# Minibinder substitutions against a putative secreted protein from Oxalobacteraceae

The target was a putative secreted protein from Oxalobacteraceae.

Target sequence: MGWKKSLGAALLSMACVQAWATTLSVTPTPAVTTQGSTISVAVNLSDVIDLSTYQFSLSYDQRMLHFTGYTAGGFLSSGGAMTDEFYSFETPNSISFVTGIAFGGASVSGSGTLAYFTFDTVAAGYSGLTLSDVLLLNTNGGDIATTIGNSAVTVQVPTGDVPEPASWMLIGAGLVAAGALRRRRVSASAAMA

Starting minibinder sequence: SFSLMELVDKYVKTIKYLRDNGFLDDARKLVVEYGREMAKAMLKSPEEESIEAFRKMKEIILQ

Predicted starting complex, target first:
Amino acid sequence: MGWKKSLGAALLSMACVQAWATTLSVTPTPAVTTQGSTISVAVNLSDVIDLSTYQFSLSYDQRMLHFTGYTAGGFLSSGGAMTDEFYSFETPNSISFVTGIAFGGASVSGSGTLAYFTFDTVAAGYSGLTLSDVLLLNTNGGDIATTIGNSAVTVQVPTGDVPEPASWMLIGAGLVAAGALRRRRVSASAAMA
Amino acid sequence: SFSLMELVDKYVKTIKYLRDNGFLDDARKLVVEYGREMAKAMLKSPEEESIEAFRKMKEIILQ
């Protein structure tokens, strides 16, 4: 009995050897933009089998990104079953508990988008886009193993906010001159700074 | 085992209370626990019951 279980486990491993790996990933569009623009963030699922229920949270930097809207991505409903999808609540840096279900024991397989999130870019910098609290269930209530693909967006300063080069040159020249005078008064060994 | 509507009543009202009073980490933990239990219960339930339970959950949360 135990030896047959070992052989059965090997056979199950062979039967489960498939050319795909399920990935849940985040894709900003665009990934690099200028402050004042809008971005769209897609949460994509690839190579899933028997997806019936999903749940996740999306984290971002609220100092740079202002959340403005959510739309279901369409993948869960693509099989024609009755579905419902929403997010439960927003915190300063997170859209929490984005969830969807296919009713009636229905599921979908393949690849597609679970959700779209829109943001206004309100400050320059670098914002991570991180998935957490990930739950994917099949029609048997079993967990679907999934690799997480986090991402980020870079928000750049608008060109109109940059001072004129001549003004910067005058400020820079003053700072260099002050620094040079200070260094001339310091001994040679201390000047290695 | 809890029925779908008992799960909604037991968990969702508490989640909303925690969220509305600023206990966001506690709300997050409870939503994670609830999400798993609700999904499993819906998979075992007739379609109409699952639809009504999900709708009721949304109604409570979105107040």

All structures here were computed, so every effect on binding is a prediction, not a measurement.

## Leucine in place of Gly35

Leucine in place of Gly35, in the binder's second helix, was predicted to weaken binding greatly. Glycine had only grazed the target's Gln55 and Leu135. Leucine packed against Gln55, but binder Arg19 lost target Phe89 and binder Met57 lost target Phe86. Adding bulk here may have kept the helices from settling onto the target. The starting design remained the current lead.

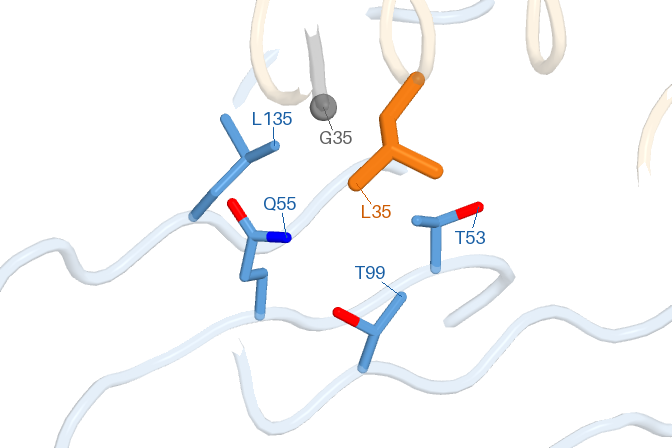
Leucine in place of Gly35 near target Thr53, Gln55, Thr99 and Leu135, with the old side chain gray, the new one orange and target residues blue. Dashes in these pictures mark polar contacts in a single prediction; a bond that most other predictions lack is treated as absent in the text.

## Tyrosine in place of Leu43

With tyrosine in place of Leu43, also in helix 2, the variant ranked far worse than the current lead. Tyrosine kept leucine's packing on target Thr139 and added packing and a hydrogen bond with Asn140. Elsewhere, binder Ile61 left target Ser88, suggesting that the ring was accommodated at some cost to the overall fit.

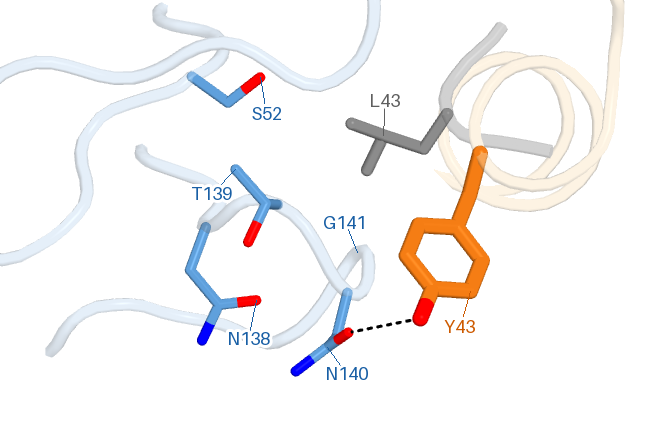
Tyrosine in place of Leu43, with target Ser52 and Asn138 through Gly141.

## Arginine, valine, valine and glutamine in place of Met42, Leu43, Ile51 and Phe54

This variant put arginine in place of Met42, valine in place of both Leu43 and Ile51, and glutamine in place of Phe54. The predicted effect was strongly negative, and no reliable binding arrangement emerged. In the current lead, these residues covered the target's Met82, Phe86, Ile101, Phe103 and Thr139, among others. Making them smaller or more polar probably removed too much hydrophobic packing.

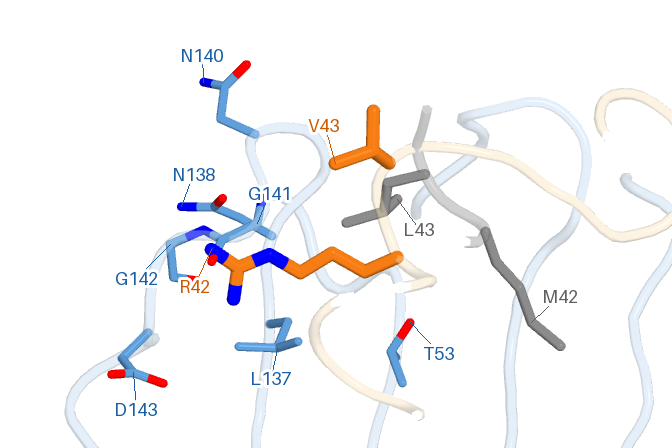
Arginine in place of Met42 and valine in place of Leu43, laid onto the earlier design's pose, with target Thr53, Leu137, Asn138 and Asn140 through Asp143.

## Valine, isoleucine, isoleucine and tyrosine in place of Arg36, Phe54, Lys58 and Ile61

Valine in place of Arg36, isoleucine in place of both Phe54 and Lys58, and tyrosine in place of Ile61 were together predicted to impair binding severely. The model could not place this variant with confidence. It lacked the charges for Arg36's salt bridge to target Asp143 and Lys58's to Asp84, as well as Phe54's broad ring. Any of the substitutions could have contributed.

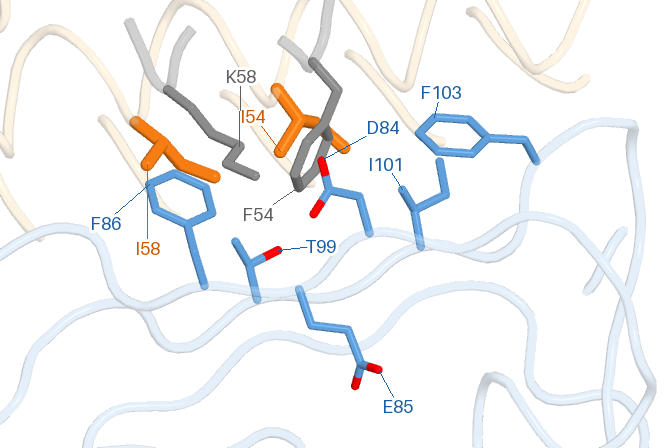
Isoleucine in place of Phe54 and Lys58, laid onto the earlier design's pose, with target Asp84, Glu85, Phe86, Thr99, Ile101 and Phe103.

## Leucine, isoleucine, isoleucine and arginine in place of Gly35, Leu43, Glu47 and Lys58

A variant with leucine in place of Gly35, isoleucine in place of both Leu43 and Glu47, and arginine in place of Lys58 ranked worse. Leu35 scarcely reached target Gln55, while Ile43 still lay on Thr139. Ile47 kept target Phe103 but lost Gly104, and Arg58 kept the Asp84 salt bridge but lost Phe86. Target Phe89 traded binder Arg19 for Arg28, which gave up its salt bridge to target Asp133. No single loss could be singled out as the cause.

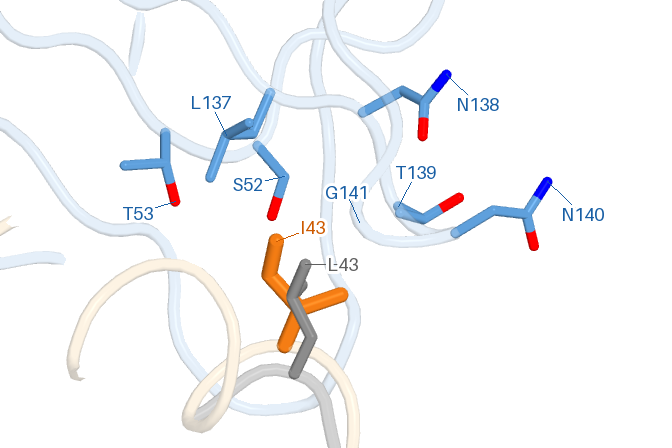
Isoleucine in place of Leu43, with target Ser52, Thr53 and Leu137 through Gly141.

## Valine, asparagine, leucine and glutamate in place of Leu24, Arg36, Met42 and Leu43

Valine in place of Leu24, asparagine in place of Arg36, leucine in place of Met42 and glutamate in place of Leu43 had a large negative predicted effect. The variant's position on the target was uncertain. The original helix 2 residues had met the target's Thr91, Leu135, Asp143, Ile101 and Thr139. Removing a positive charge and adding a negative one may have suited this Asp143-bearing surface poorly.

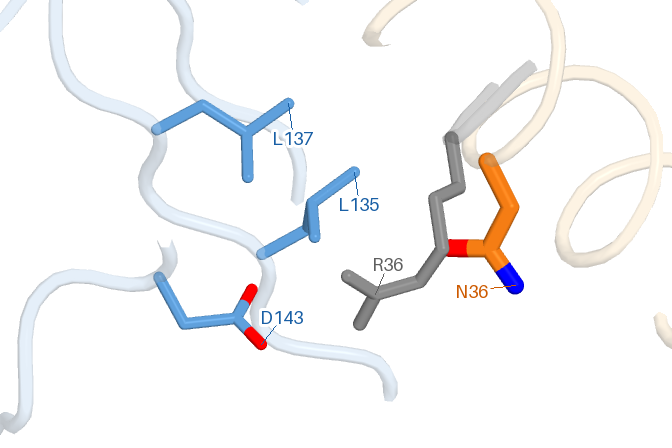
Asparagine in place of Arg36, laid onto the earlier design's pose, with target Leu135, Leu137 and Asp143.

## Lysine in place of Leu43

Lysine in place of Leu43 was predicted to weaken binding. The side chain rested on target Asn140 instead of Thr139 and formed no salt bridge. A long, charged residue was apparently a poor exchange for compact hydrophobic packing.

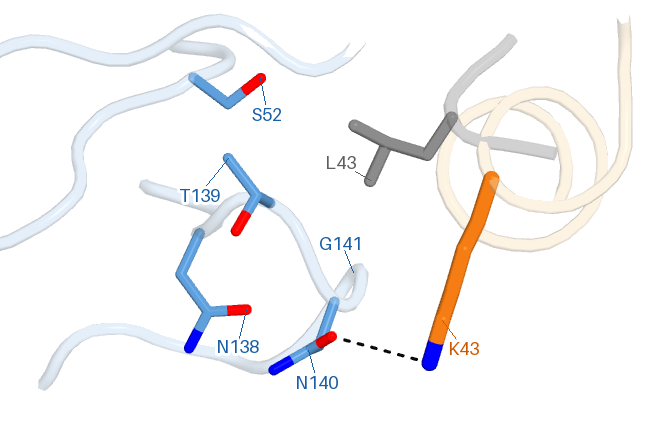
Lysine in place of Leu43, with target Ser52 and Asn138 through Gly141.

## Leucine in place of Ser50

Leucine in place of Ser50, in helix 3, ranked far worse and left no dependable model of the complex. Serine had packed against target Phe103. Although leucine generally pairs well with aromatic rings, there may have been room here only for a small side chain.

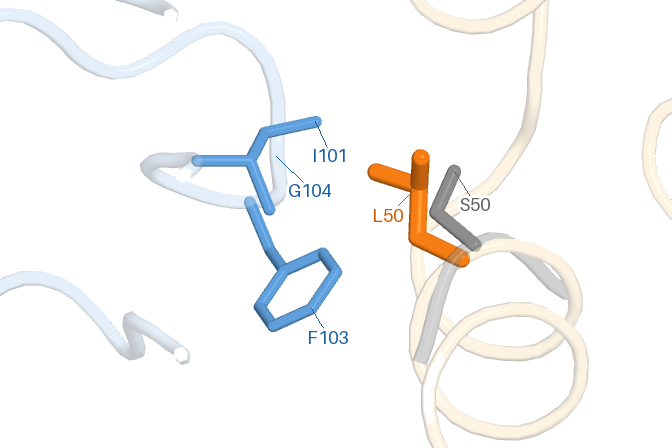
Leucine in place of Ser50, laid onto the earlier design's pose, with target Ile101, Phe103 and Gly104.

## Glutamate, methionine, lysine and tyrosine in place of Arg28, Arg36, Met42 and Ile51

Binding was predicted to weaken sharply with glutamate in place of Arg28, methionine in place of Arg36, lysine in place of Met42 and tyrosine in place of Ile51. No convincing docked arrangement was found. The arginines that had paired with target Asp133 and Asp143 were gone, and the residues covering Ile101, Met82 and Phe103 had become charged or bulkier. These effects could not be separated.

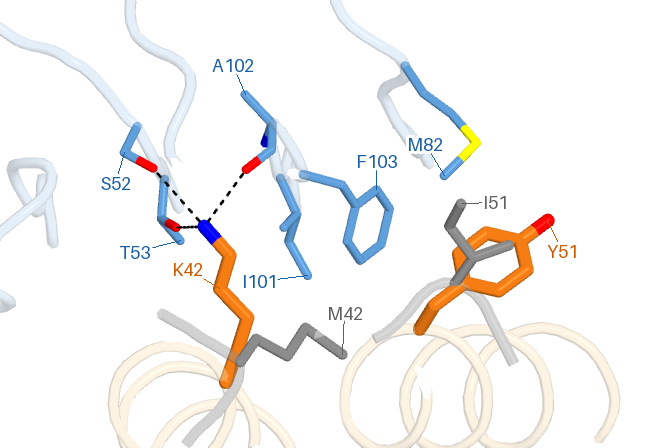
Lysine in place of Met42 and tyrosine in place of Ile51, with target Ser52, Thr53, Met82 and Ile101 through Phe103.

## Aspartate in place of Glu47

Aspartate in place of Glu47, in helix 3, was predicted to impair binding greatly. Glutamate had packed on target Phe103 and Gly104, whereas aspartate reached only Gly104. The charge was unchanged, so the missing methylene group probably mattered, through its reach to the ring or aspartate's weaker preference for helices.

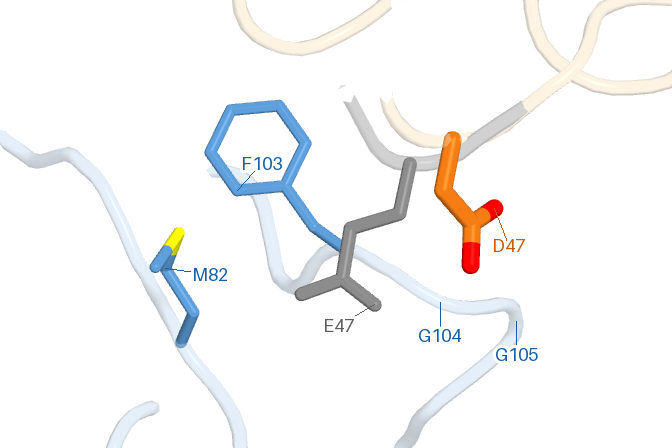
Aspartate in place of Glu47, with target Met82, Phe103, Gly104 and Gly105.

## Leucine, asparagine, histidine and leucine in place of Arg19, Leu24, Leu43 and Phe54

Leucine in place of both Arg19 and Phe54, asparagine in place of Leu24 and histidine in place of Leu43 together ranked worse. Leu19 and Asn24 still met target Phe89 and Thr91, respectively. His43 packed on target Thr139 and Gly141 and hydrogen-bonded to the Asn138 backbone. Leu54, however, kept target Ile101 and Phe103 while losing Asp84, Phe86 and Thr99. Binder Glu47 and Lys58 also lost packing on target Gly104 and Asp84. A looser helix 3 was a plausible cause, though no substitution was isolated.

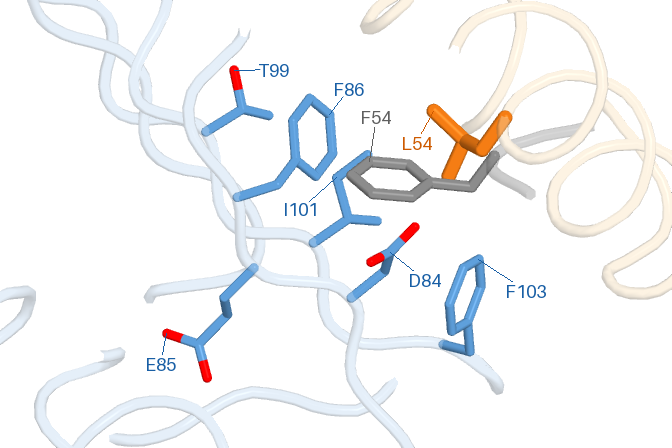
Leucine in place of Phe54, with target Asp84, Glu85, Phe86, Thr99, Ile101 and Phe103.

## Serine in place of Gly35

The predicted effect of serine in place of Gly35 was negative. Serine brushed target Gln55 and Leu135, as glycine had, and also Leu137, but gained no firm contact. Binder Ile61 lost target Ser88. Even a small side chain seemed to disturb the fit, though less than leucine alone had.

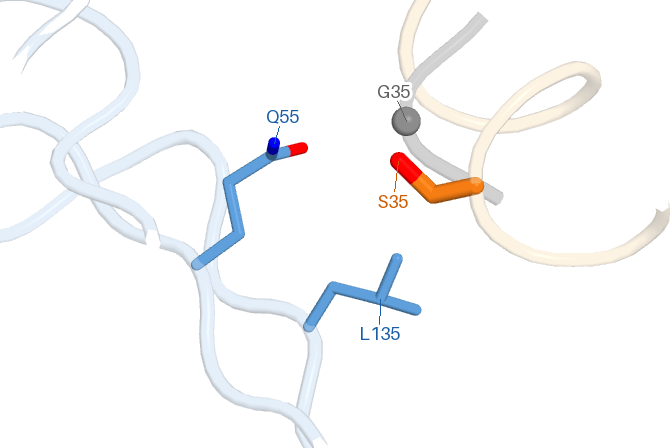
Serine in place of Gly35, with target Gln55 and Leu135.

## Arginine in place of Leu43

Arginine in place of Leu43 ranked far worse. It left target Thr139, packed on Asn140 and hydrogen-bonded to that residue's backbone. As with tyrosine and lysine, reaching Asn140 did not appear to make up for removing leucine.

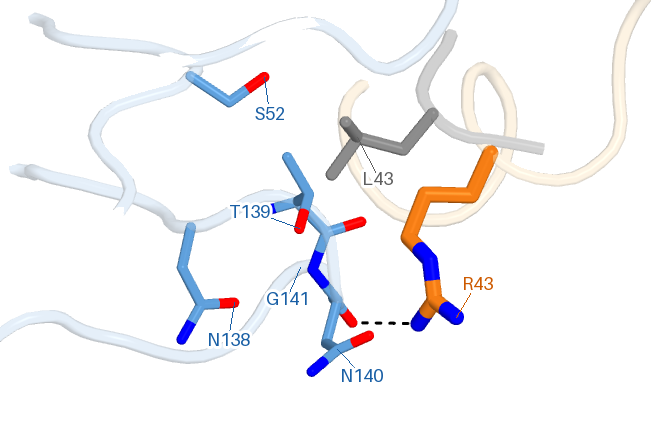
Arginine in place of Leu43, with target Ser52 and Asn138 through Gly141.

## Valine in place of Ile15

Valine in place of Ile15, in helix 1, was predicted to improve binding. Isoleucine had made no lasting target contact, and valine only skimmed target Phe89. In helix 2, however, the Gly35 backbone gained a hydrogen bond to target Gln55, and Leu43 gained packing on target Ile101. The smaller side chain may have let the binder sit more snugly. This variant became the current lead.

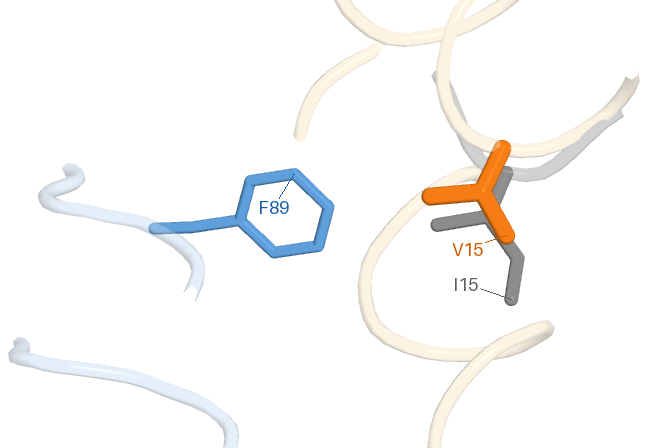
Valine in place of Ile15, with target Phe89.

## Threonine, methionine, phenylalanine and leucine in place of Val31, Leu43, Glu47 and Ile51

Threonine in place of Val31, methionine in place of Leu43, phenylalanine in place of Glu47 and leucine in place of Ile51 were jointly predicted to impair binding. Thr31 and Leu51 kept their predecessors' contacts, and Phe47 added target Met82. Leu43 had by now been resting on target Ile101 and Leu137; methionine traded Ile101 for Gly141. That loss, or a polar threonine against target Phe97, may have outweighed the added packing. The Val15 design stayed the current lead.

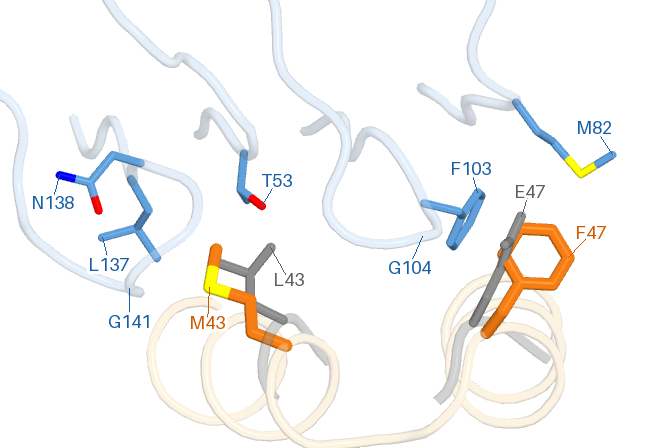
Methionine in place of Leu43 and phenylalanine in place of Glu47, with target Thr53, Met82, Phe103, Gly104, Leu137, Asn138 and Gly141.

## Leucine in place of Gly35, with Val15 present

On the Val15 design, leucine in place of Gly35 ranked far worse. Packing on target Thr53, Gln55, Thr99 and Leu135 replaced glycine's backbone hydrogen bond to Gln55, and the binder shifted. Its Arg28, Met42 and Leu43 picked up target Phe97, Phe103 and Thr139, while its Leu24, Val32 and Arg36 lost packing on target Thr91, Asp133 and Leu135. Leucine seemed to act as a wedge under helix 2.

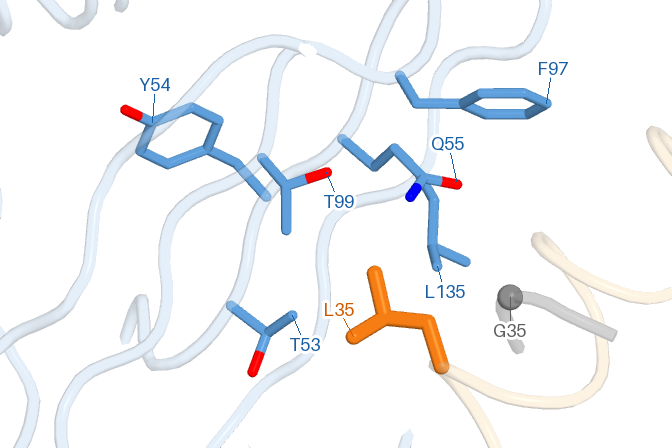
Leucine in place of Gly35, with target Thr53, Tyr54, Gln55, Phe97, Thr99 and Leu135.

## Leucine in place of Ile61

Leucine in place of Ile61, near the end of helix 3, was predicted to strengthen binding. Both residues packed on target Phe86 and Ser88, so the contacts did not explain the gain. Leucine's shape or greater helix preference may have helped. The current lead now carried Val15 and Leu61.

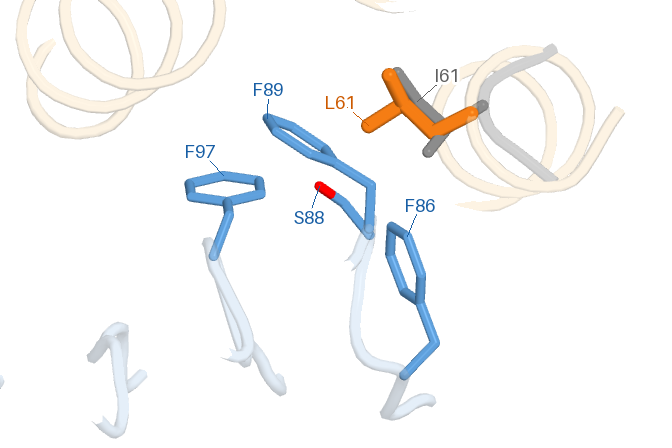
Leucine in place of Ile61, with target Phe86, Ser88, Phe89 and Phe97.

## Glutamate, methionine, lysine and lysine in place of Tyr11, Phe23, Arg28 and Leu30

Glutamate in place of Tyr11, methionine in place of Phe23, and lysine in place of both Arg28 and Leu30 had a positive predicted effect. Positions 11 (helix 1), 23 (a loop) and 30 (helix 2) had no persistent target contact before or after. Arg28 had packed on target Ser96 and formed a salt bridge with Asp133; lysine instead hydrogen-bonded to Ser94. Binder Val15 now packed against target Phe89. The helices may have adjusted favorably, but no one substitution could be credited. All four were carried forward.

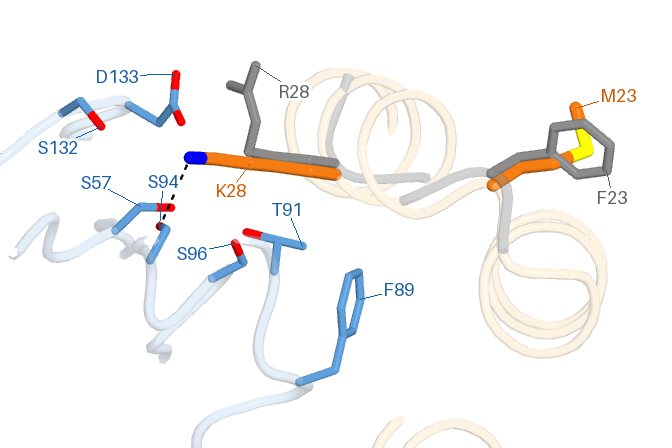
Lysine in place of Arg28 and methionine in place of Phe23, with target Ser57, Phe89, Thr91, Ser94, Ser96, Ser132 and Asp133.

## The resulting design and what the predictions favored

The best design overall carried Glu11, Val15, Met23, Lys28, Lys30 and Leu61. It ranked far better than the start, and its interface was modeled with confidence.

Final sequence: SFSLMELVDKEVKTVKYLRDNGMLDDAKKKVVEYGREMAKAMLKSPEEESIEAFRKMKEILLQ

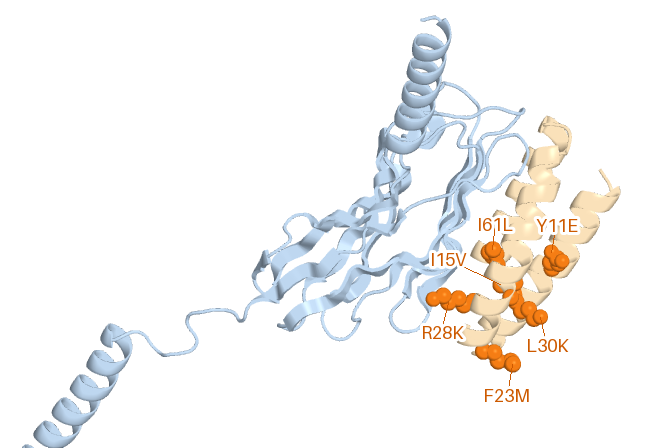
The whole final complex, with the target pale blue, the binder pale orange and side chains that differ from the start as orange spheres.

The predictions favored a binder lying close against the target's strands and covering their hydrophobic side chains. In helix 3, Phe54 spread from target Asp84 and Phe86 to Ile101 and Phe103, flanked by Ile51, Met57, Leu61 and Leu62. In helix 2, Met42 and Leu43 covered target Ile101, with Leu43 also on Leu137. Binder Val15, Arg19, Ala27 and Val31 gathered around target Phe89. Binder Arg36 and Lys58 supplied positive charges for target Asp143 and Asp84, whereas the salt bridge to Asp133 proved dispensable. The case for Phe54 and those charges rested on modeled contacts and combined substitutions.

Single substitutions gave clearer guidance. The predictions favored valine at binder position 15, glycine at 35, leucine at 43 and 61, glutamate over aspartate at 47, and serine over leucine at 50. They argued against adding a side chain at 35, crowding target Phe103 from position 50, or putting a long charged or aromatic residue at 43, even when it gained a hydrogen bond.